The target is a bacterial transposase family protein.

Target sequence: MEKNPYIELAECLLPEEMIEYFEVVKVEKTKETLDVTLEERDKGVEGYAPGQLRPNGFYEESAVRDYPVRGRKMTFHVKRRRWLEVETGKSVSKRWDIVAEGTRFSKEFAAFLKGMLGQIPDYGPLS

Starting minibinder sequence: PSFPEVVASIHERYSESEALVLVDDYIEEQARENPGISEEELMRMAVRATREYKAEERARAAQ

Co-folded model of the target and the binder:
């Protein structure tokens, strides 16, 4: 099956750690913006065996914005998965070690987003 | 400089997030200036150039 070349380009250019955990599902371009939509891959959650979790859709997407340095503003629309623990009925999501205020991404992913977007000083609550 | 050389230069000088925007802009410009080459073809060329650059970078880091 032939992959959309725009999606392939985005996946190729984005850091491998990001693509390991997130799939590029849409790339949209206007004169002023580049919008990349990322969905968390269905890899489950560490500490659970495959039968212990049932997929339970996605959280509402989060926007991560680039501050303009060189033309188009880039925005990542990040959709995180949630799972349901079958035995308890509890909602489970992947634990990203989030150190900065107001985000749900791990420190590594947050640093990755900051580096990827250039001029964003931190992913804190004001992002 | 050739198309792949420009793509590699972007990777050398800019972060990965900046490179995505810059490579995308370069593709659009090249398609406009060279109507005989589709934007789709240029995207595939950029994918190849990026993969080659990253493979070379990994090889260097391992030494």
């Amino acid at each position: 099956m032939e992959k959309n070349p725009y999606i392939e380009l985005a996946e190729c250019l984005l850091p491998e750690e990001m693509i390991e955990y997130f799939e590029v599902v849409k790339v949209e371009k206007t004169k002023e913006t580049l919008d990349v939509t990322l969905e968390e891959r269905d890899k489950g959650v560490e500490g659970y065996a495959p039968g212990q979790l049932r997929p339970n859709g996605f959280y509402e997407e989060s926007a991560v914005r680039d501050y303009p340095v060189r033309g188009r503003k880039m925005t990542f629309h990040v959709k995180r998965r949630r799972w349901l623990e079958v035995e308890t009925g509890k909602s489970v999501s992947k634990r990203w070690d989030i150190v900065a205020e107001g985000t749900r991404f791990s420190k590594e992913f947050a640093a990755f987003l900051k580096g990827m977007l250039g001029q964003i000083p931190d992913y804190g609550p004001l992002s | 400089p050739s198309f792949p050389e420009v793509v590699a230069s972007i990777h050398e000088r800019y972060s990965e997030s900046e490179a995505l925007v810059l490579v995308d802009d370069y593709i659009e410009e090249q398609a406009r200036e060279n109507p005989g080459i589709s934007e789709e073809e240029l995207m595939r060329m950029a994918v190849r150039a990026t993969r080659e650059y990253k493979a070379e970078e990994r090889a260097r880091a391992a030494q």

All structures and binding effects described here were computed, and none was measured experimentally.

## Candidate 1: D24P and K54E

For the D24P and K54E variant, predicted binding stayed about level with the starting design, which served as the first reference. In binder helix 2, D24 had hydrogen-bonded to target Y6 and formed salt bridges with target K29 and R72; proline kept only packing against Y6 and K29. In helix 3, K54E removed hydrogen bonds to the backbone of target C12 and L14. These polar contacts apparently offered little net benefit, and neither mutation was kept.

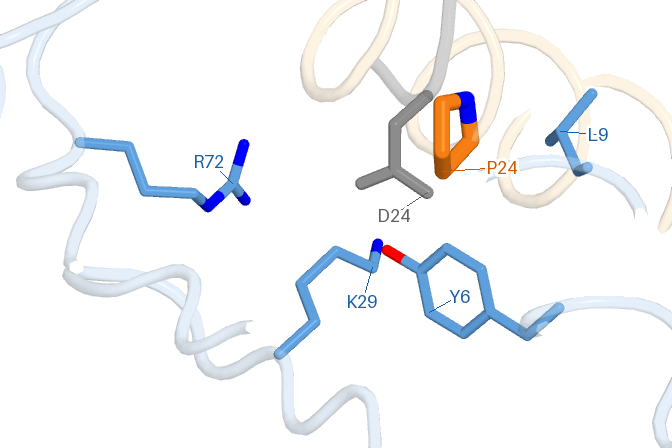
D24P is shown with the old side chain in gray, the new one in orange and target Y6, L9, K29 and R72 in blue. Only one of the repeated predictions is pictured each time, with dashes for its possible hydrogen bonds; the description keeps to bonds found in a majority of the models.

## Candidate 2: R58Y

The R58Y variant was predicted to bind about as well as the reference. R58, late in binder helix 3, had formed a salt bridge with target E16, whereas tyrosine found no lasting partner. Water competes well for exposed charges, which may explain why this pair was dispensable. The reference stood.

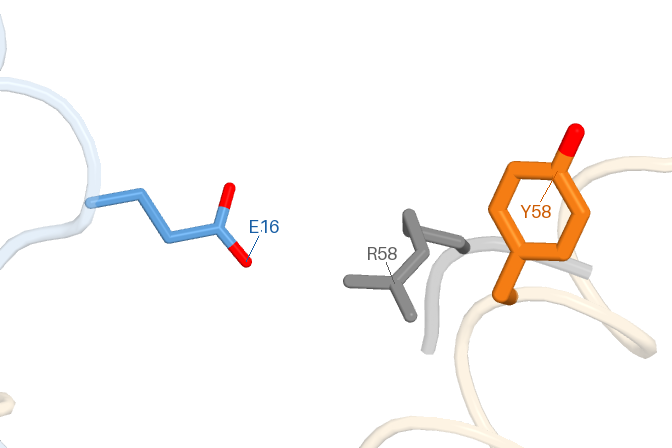
R58Y is shown with target E16.

## Candidate 3: L20M

Once L20M was made, the modelled interaction was about as strong as before. Binder L20, in helix 2, lay against a hydrophobic patch formed by target A10, L13, L14, L34 and M74. Methionine reached the same residues, suggesting that a flexible nonpolar side chain of similar size could stand in. Leucine was retained.

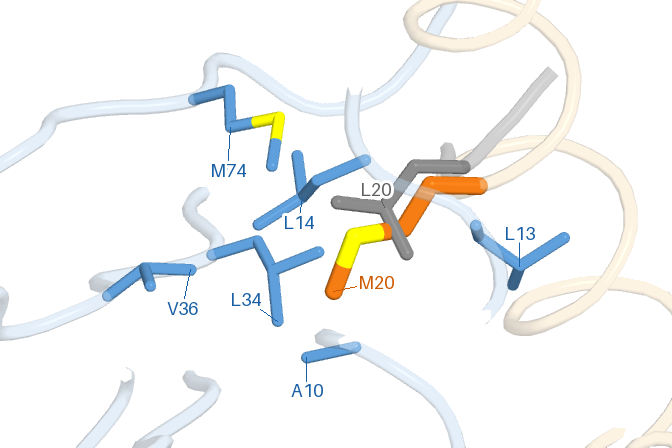
L20M is shown among target A10, L13, L14, L34 and M74.

## Candidate 4: L22F

The binder bearing L22F performed like the reference in the predictions. In helix 2, leucine had rested against target R70, while phenylalanine met the neighboring V69 in the same target loop. Trading one contact for another seemed an even exchange, and the mutation was set aside.

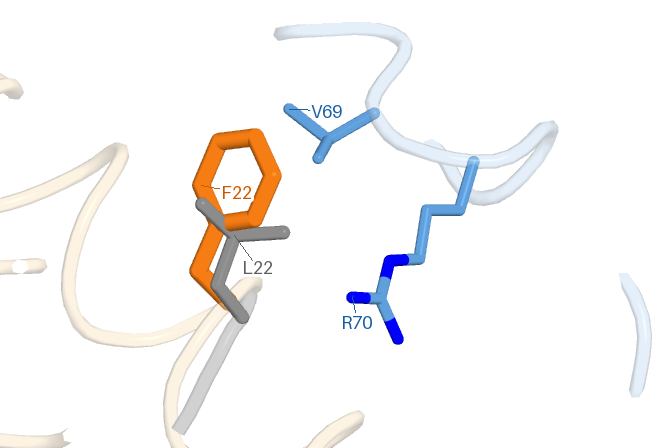
L22F is shown beside target V69 and R70.

## Candidate 5: I27W

The predicted effect of I27W on binding was negative. Binder I27, in helix 2, had only grazed target L9, and the tryptophan variant could not be placed reliably on the target. The large ring may have crowded the interface or the binder's own helices, since a light contact need not mean spare room. Isoleucine stayed.

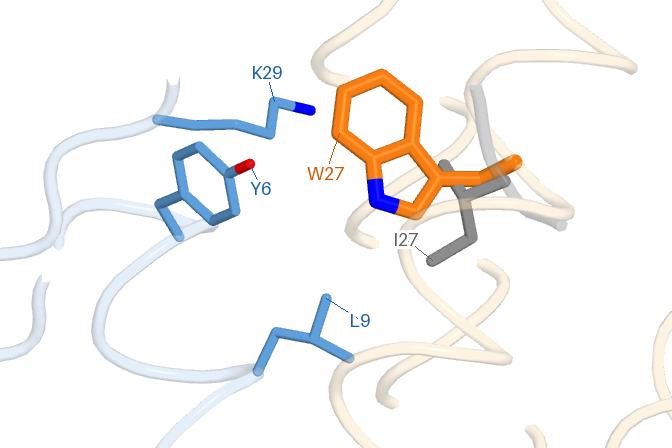
I27W is shown with target Y6, L9 and K29.

## Candidate 6: L20V and K54N

For the L20V and K54N variant, computed binding strength shrank, and both were discarded. No dependable complex emerged. Valine shortened the binder's reach toward the hydrophobic patch, and asparagine shortened its reach toward the backbone of target C12 and L14. Candidate 1 had tolerated losing K54, making L20V the likelier cause, though neither mutation was tested alone.

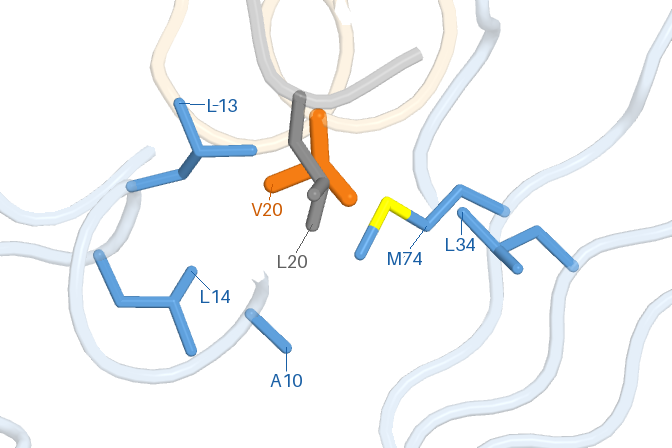
L20V is shown with target A10, L13, L14, L34 and M74.

## Candidate 7: V21W and M43F

With V21W and M43F, the binder was expected to hold the target about as well as the reference. In helix 2, V21 had touched only target M74, while tryptophan also spread over residues including K29, L34 and R72. In helix 3, phenylalanine kept methionine's contacts with target P5 and Y6 and added L9. Losses elsewhere, including the salt bridge from binder E39 to target K29, may have offset the wider footprint. Neither mutation was adopted.

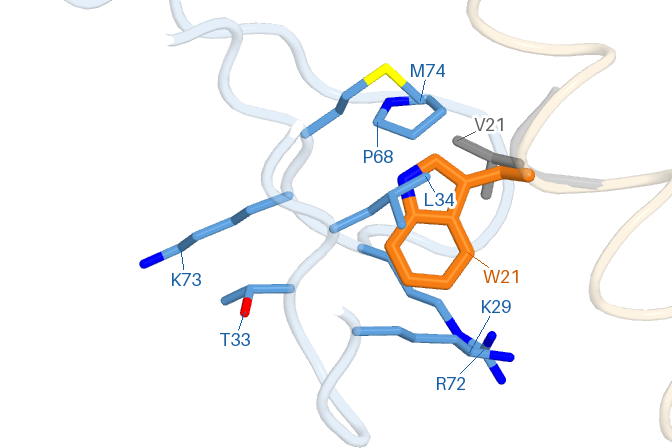
V21W is shown with target K29, T33, L34, R72, K73 and M74.

## Candidate 8: E16I

Once E16I was made, the predicted strength of the interaction was essentially preserved. Binder E16, in the loop before helix 2, had leaned on target P15, and isoleucine extended this to target L13 and L14. The extra nonpolar contact brought no evident advantage, so the reference stood.

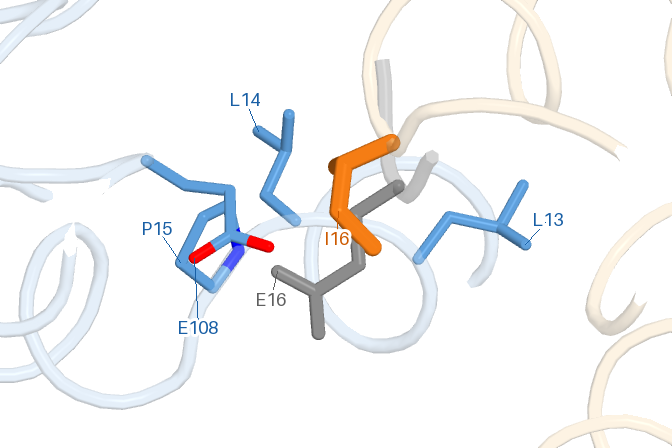
E16I is shown near target L13, L14, P15 and E108.

## Candidate 9: L20S

The binder bearing L20S underperformed the reference in the predictions and was dropped. Its position on the target became uncertain. Serine is small and polar, so it probably could not cover the patch around target L13, L14 and L34 as leucine had. Together with the methionine and valine variants, this suggested that binder position 20 needed both hydrophobicity and reach.

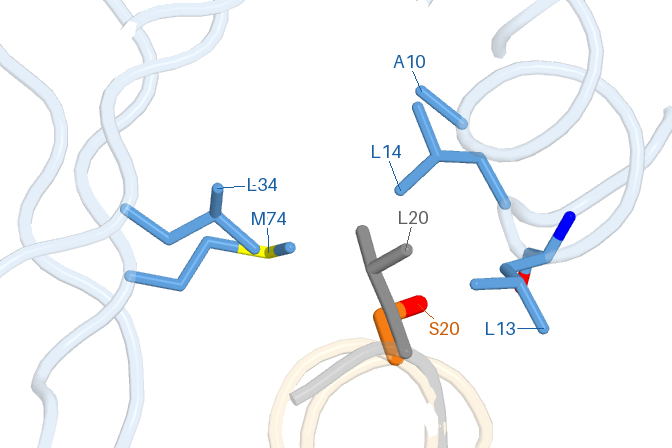
L20S is shown with target A10, L13, L14, L34 and M74.

## Candidate 10: V47L

The computed effect of V47L on binding was negative. V47, in binder helix 3, had fitted against E8, L9 and C12 on a target helix, and the leucine variant gave no trustworthy arrangement. Leucine is also nonpolar but is longer and branches farther out, which may have hindered close packing of the helices. Valine stayed.

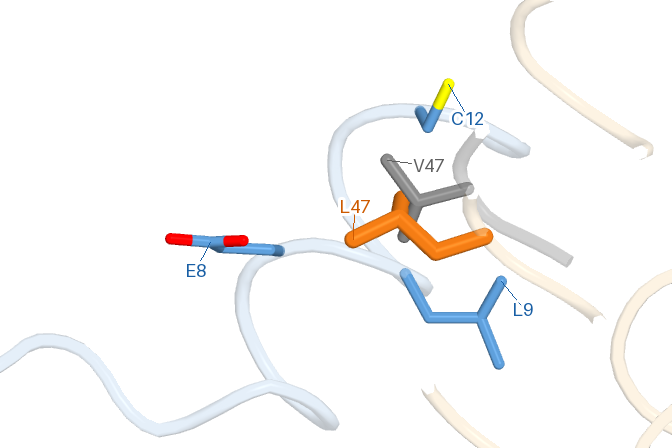
V47L is shown with target E8, L9 and C12.

## Candidate 11: E16L

For the E16L variant, predicted binding strength held about steady. Leucine kept the binder loop's contact with target P15, added target L14 and E108, and hydrogen-bonded to E108 through its backbone. As with isoleucine, more contacts did not make a better candidate, and the reference was unchanged.

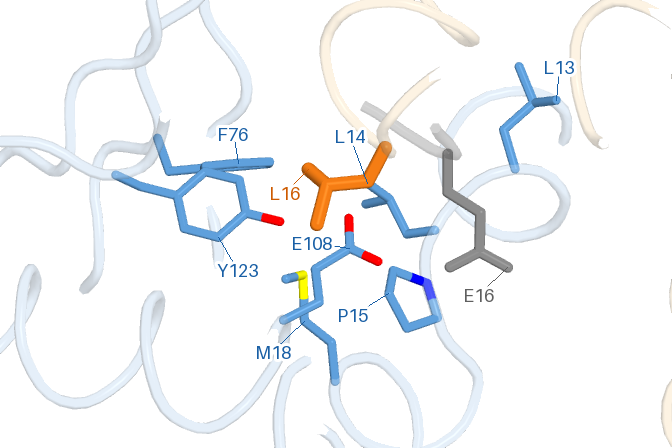
E16L is shown with target residues including L13, L14, P15 and E108.

## Candidate 12: S15G and D24I

The S15G and D24I variant was predicted to bind the target better, and it became the new reference. Isoleucine gave up aspartate's hydrogen bond and salt bridges and settled against target Y6, L9 and L34. Binder E39 now hydrogen-bonded to target Y6, and binder L20 gained contact with target L9. In the binder loop, S15 had only brushed target M116, and glycine brushed target E108.

Burying a charge costs favorable interactions with water, so a hydrophobic residue plausibly suited position 24 better. Glycine may also have eased the loop's turn, however, and the two contributions could not be separated.

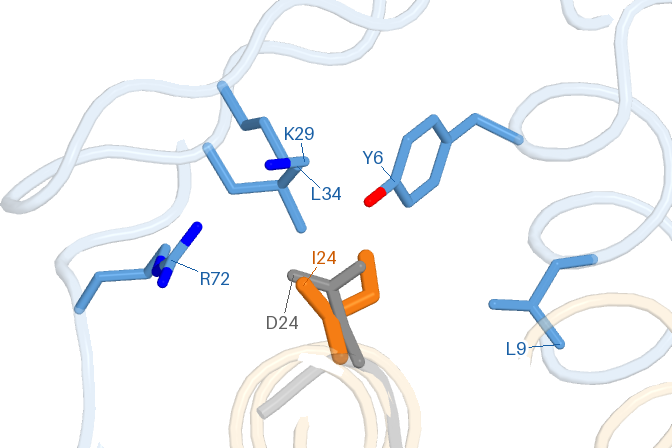
D24I is shown among target Y6, L9, K29, L34 and R72.

## Candidate 13: L20M and E39Y

Once L20M and E39Y were made, the modelled interaction was weaker than in the new reference, and no reliable binding geometry was found. E39, in binder helix 3, had supplied a hydrogen bond to target Y6 and a salt bridge to target K29, and tyrosine lacks the charge for that bridge. Suspicion fell mainly on E39Y because L20M had been tolerated, although that was in the earlier reference. Neither was kept.

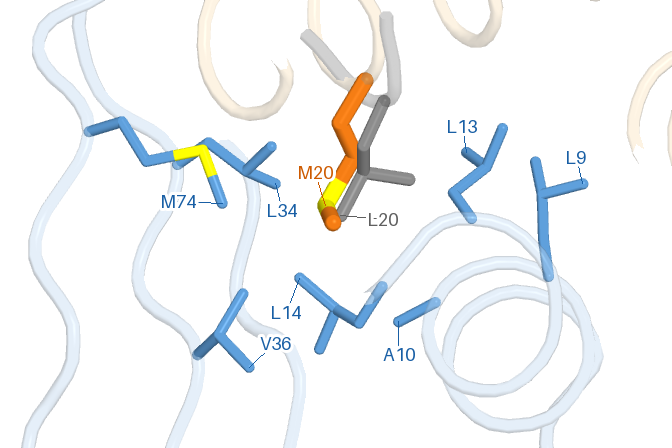
L20M is shown with target L9, A10, L13, L14 and L34.

## Candidate 14: E18I

The binder bearing E18I fell short of the reference in predicted binding. E18, early in binder helix 2, had made only glancing contact with target P68 and V69, whereas isoleucine lay against target Y67 and V69. These contacts did not explain the decline. Glutamate was retained.

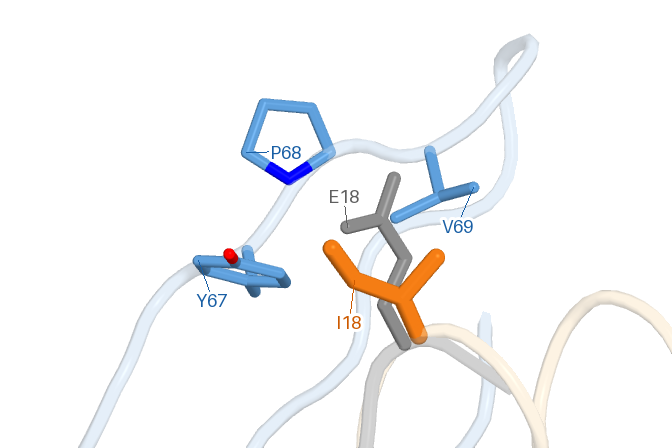
E18I is shown beside target Y67, P68 and V69.

## Candidate 15: E28I

The predicted effect of E28I on binding was strongly negative, and it was rejected. E28, in binder helix 2, had formed salt bridges with target K29 and R72. Isoleucine could form neither, and the variant had no convincing placement. With binder D24 already replaced, E28 may have been an especially important partner for these positive charges.

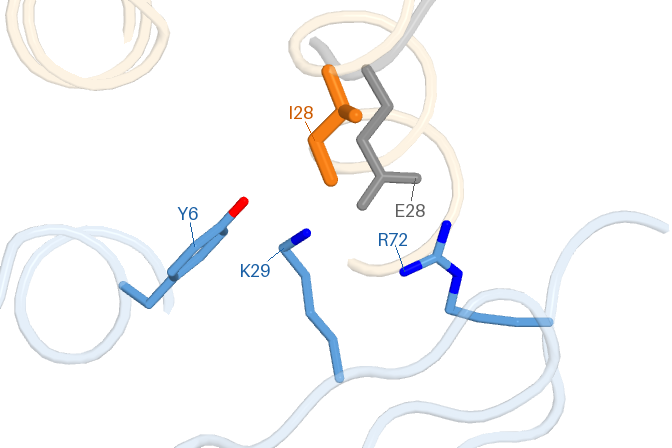
E28I is shown laid onto the earlier design's pose, with target Y6, K29 and R72.

## Candidate 16: I24L

For the I24L variant, computed binding strength remained about the same. Leucine preserved isoleucine's contacts with target Y6, L9 and L34 and also reached target K29. This site seemed to accept either branching pattern in a nonpolar side chain of this size. Isoleucine stayed in the reference.

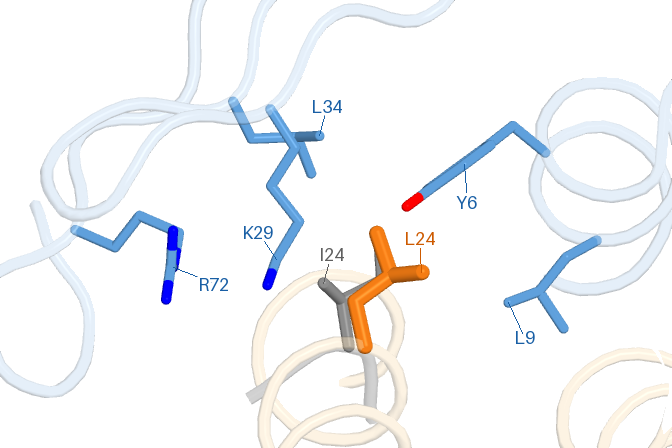
I24L is shown among target Y6, L9, K29, L34 and R72.

## Candidate 17: A19F and L20I

With A19F and L20I, the binder was expected to bind the target worse, and its bound position was unresolved. In helix 2, A19 had just reached target L13, while L20 had covered target L9, A10, L13, L14 and L34. The bulky ring, isoleucine's branch near the backbone, or both could have spoiled this fit. Both mutations were dropped.

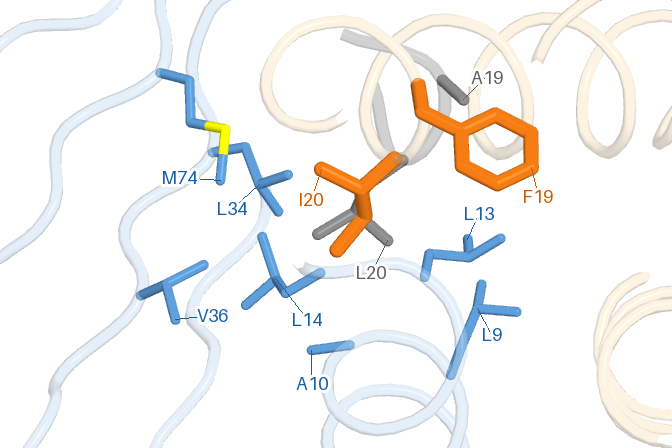
L20I and A19F are shown with target L9, A10, L13, L14 and L34.

## Candidate 18: M43V

Once M43V was made, the predicted interaction was greatly strengthened, and the mutation joined S15G and D24I in the reference. Valine, in helix 3, kept methionine's contacts with target P5 and Y6 and added L9, while binder E39 gained packing against target Y6.

Reaching L9 was probably not the whole explanation, since phenylalanine had done so without a gain in candidate 7, albeit alongside V21W and in the starting design. Compact valine may have let the helices sit more snugly, and it has less flexibility to lose on binding than methionine.

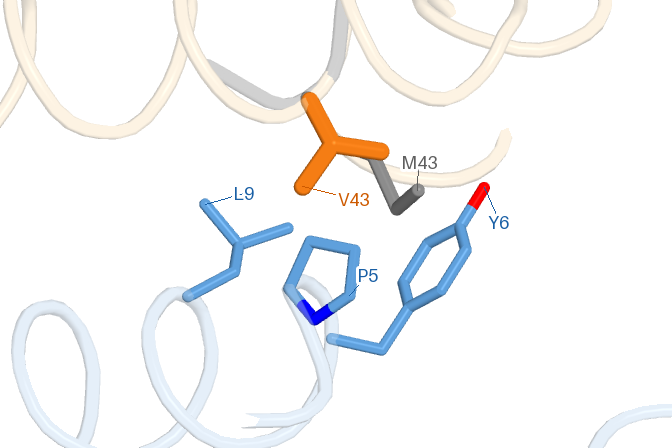
M43V is shown with target P5, Y6 and L9.

## Candidate 19: E16G

The binder bearing E16G outperformed the reference in the predictions and replaced it. Binder E16 had rested against target L14 and P15, but its negative charge now lay close to that of target E108. Glycine only skimmed these residues and target L13, so relief of repulsion was a plausible benefit. Isoleucine and leucine had also removed the charge without helping, but in the starting design, where this close approach was not seen. Glycine's backbone freedom may have contributed too.

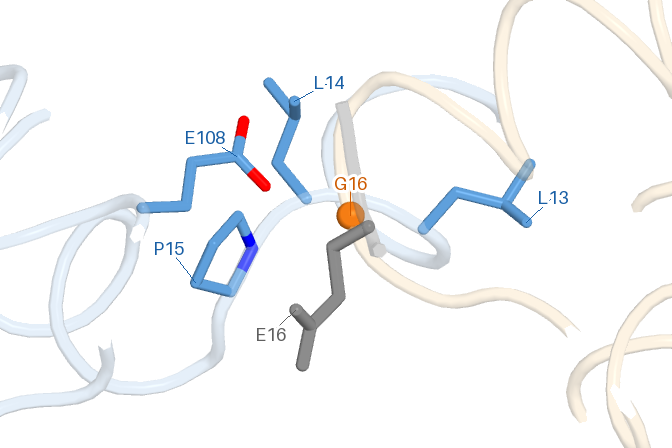
E16G is shown near target L13, L14, P15 and E108.

## The resulting design

Candidate 19 was the best overall. It carried S15G, E16G, D24I and M43V, had a confidently modelled interface, and was predicted to bind far better than the starting design.

Final sequence: PSFPEVVASIHERYGGSEALVLVIDYIEEQARENPGISEEELVRMAVRATREYKAEERARAAQ

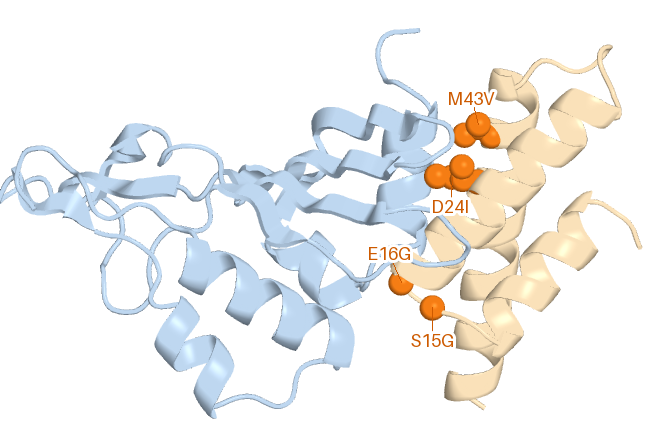
The whole final complex is shown with the target in pale blue, the binder in pale orange and the side chains that differ from the start as orange spheres.

## What this target wants from a binder

The predictions favored a closely fitted hydrophobic face on binder helices 2 and 3, covering target P5, Y6, L9, L13, L14 and L34. Position 20 suited leucine, with methionine tolerated in the starting design, and position 24 suited isoleucine or leucine. Compact valine was preferred at both 43 and 47.

Around that face, the predictions favored glutamate at binder position 28, opposite target K29 and R72, and probably at 39, opposite target Y6 and K29. Glutamate also fared better than isoleucine at binder position 18, for unclear reasons. In the binder loop near target E108, glycine was favored at 16, while glycine at 15 was only assessed together with D24I.

The changes to avoid, by these predictions, were a small or polar residue at binder position 20, tryptophan at 27, leucine at 47 and, above all, a nonpolar replacement for E28. Larger hydrophobic side chains that simply touched more of the target brought no predicted gain.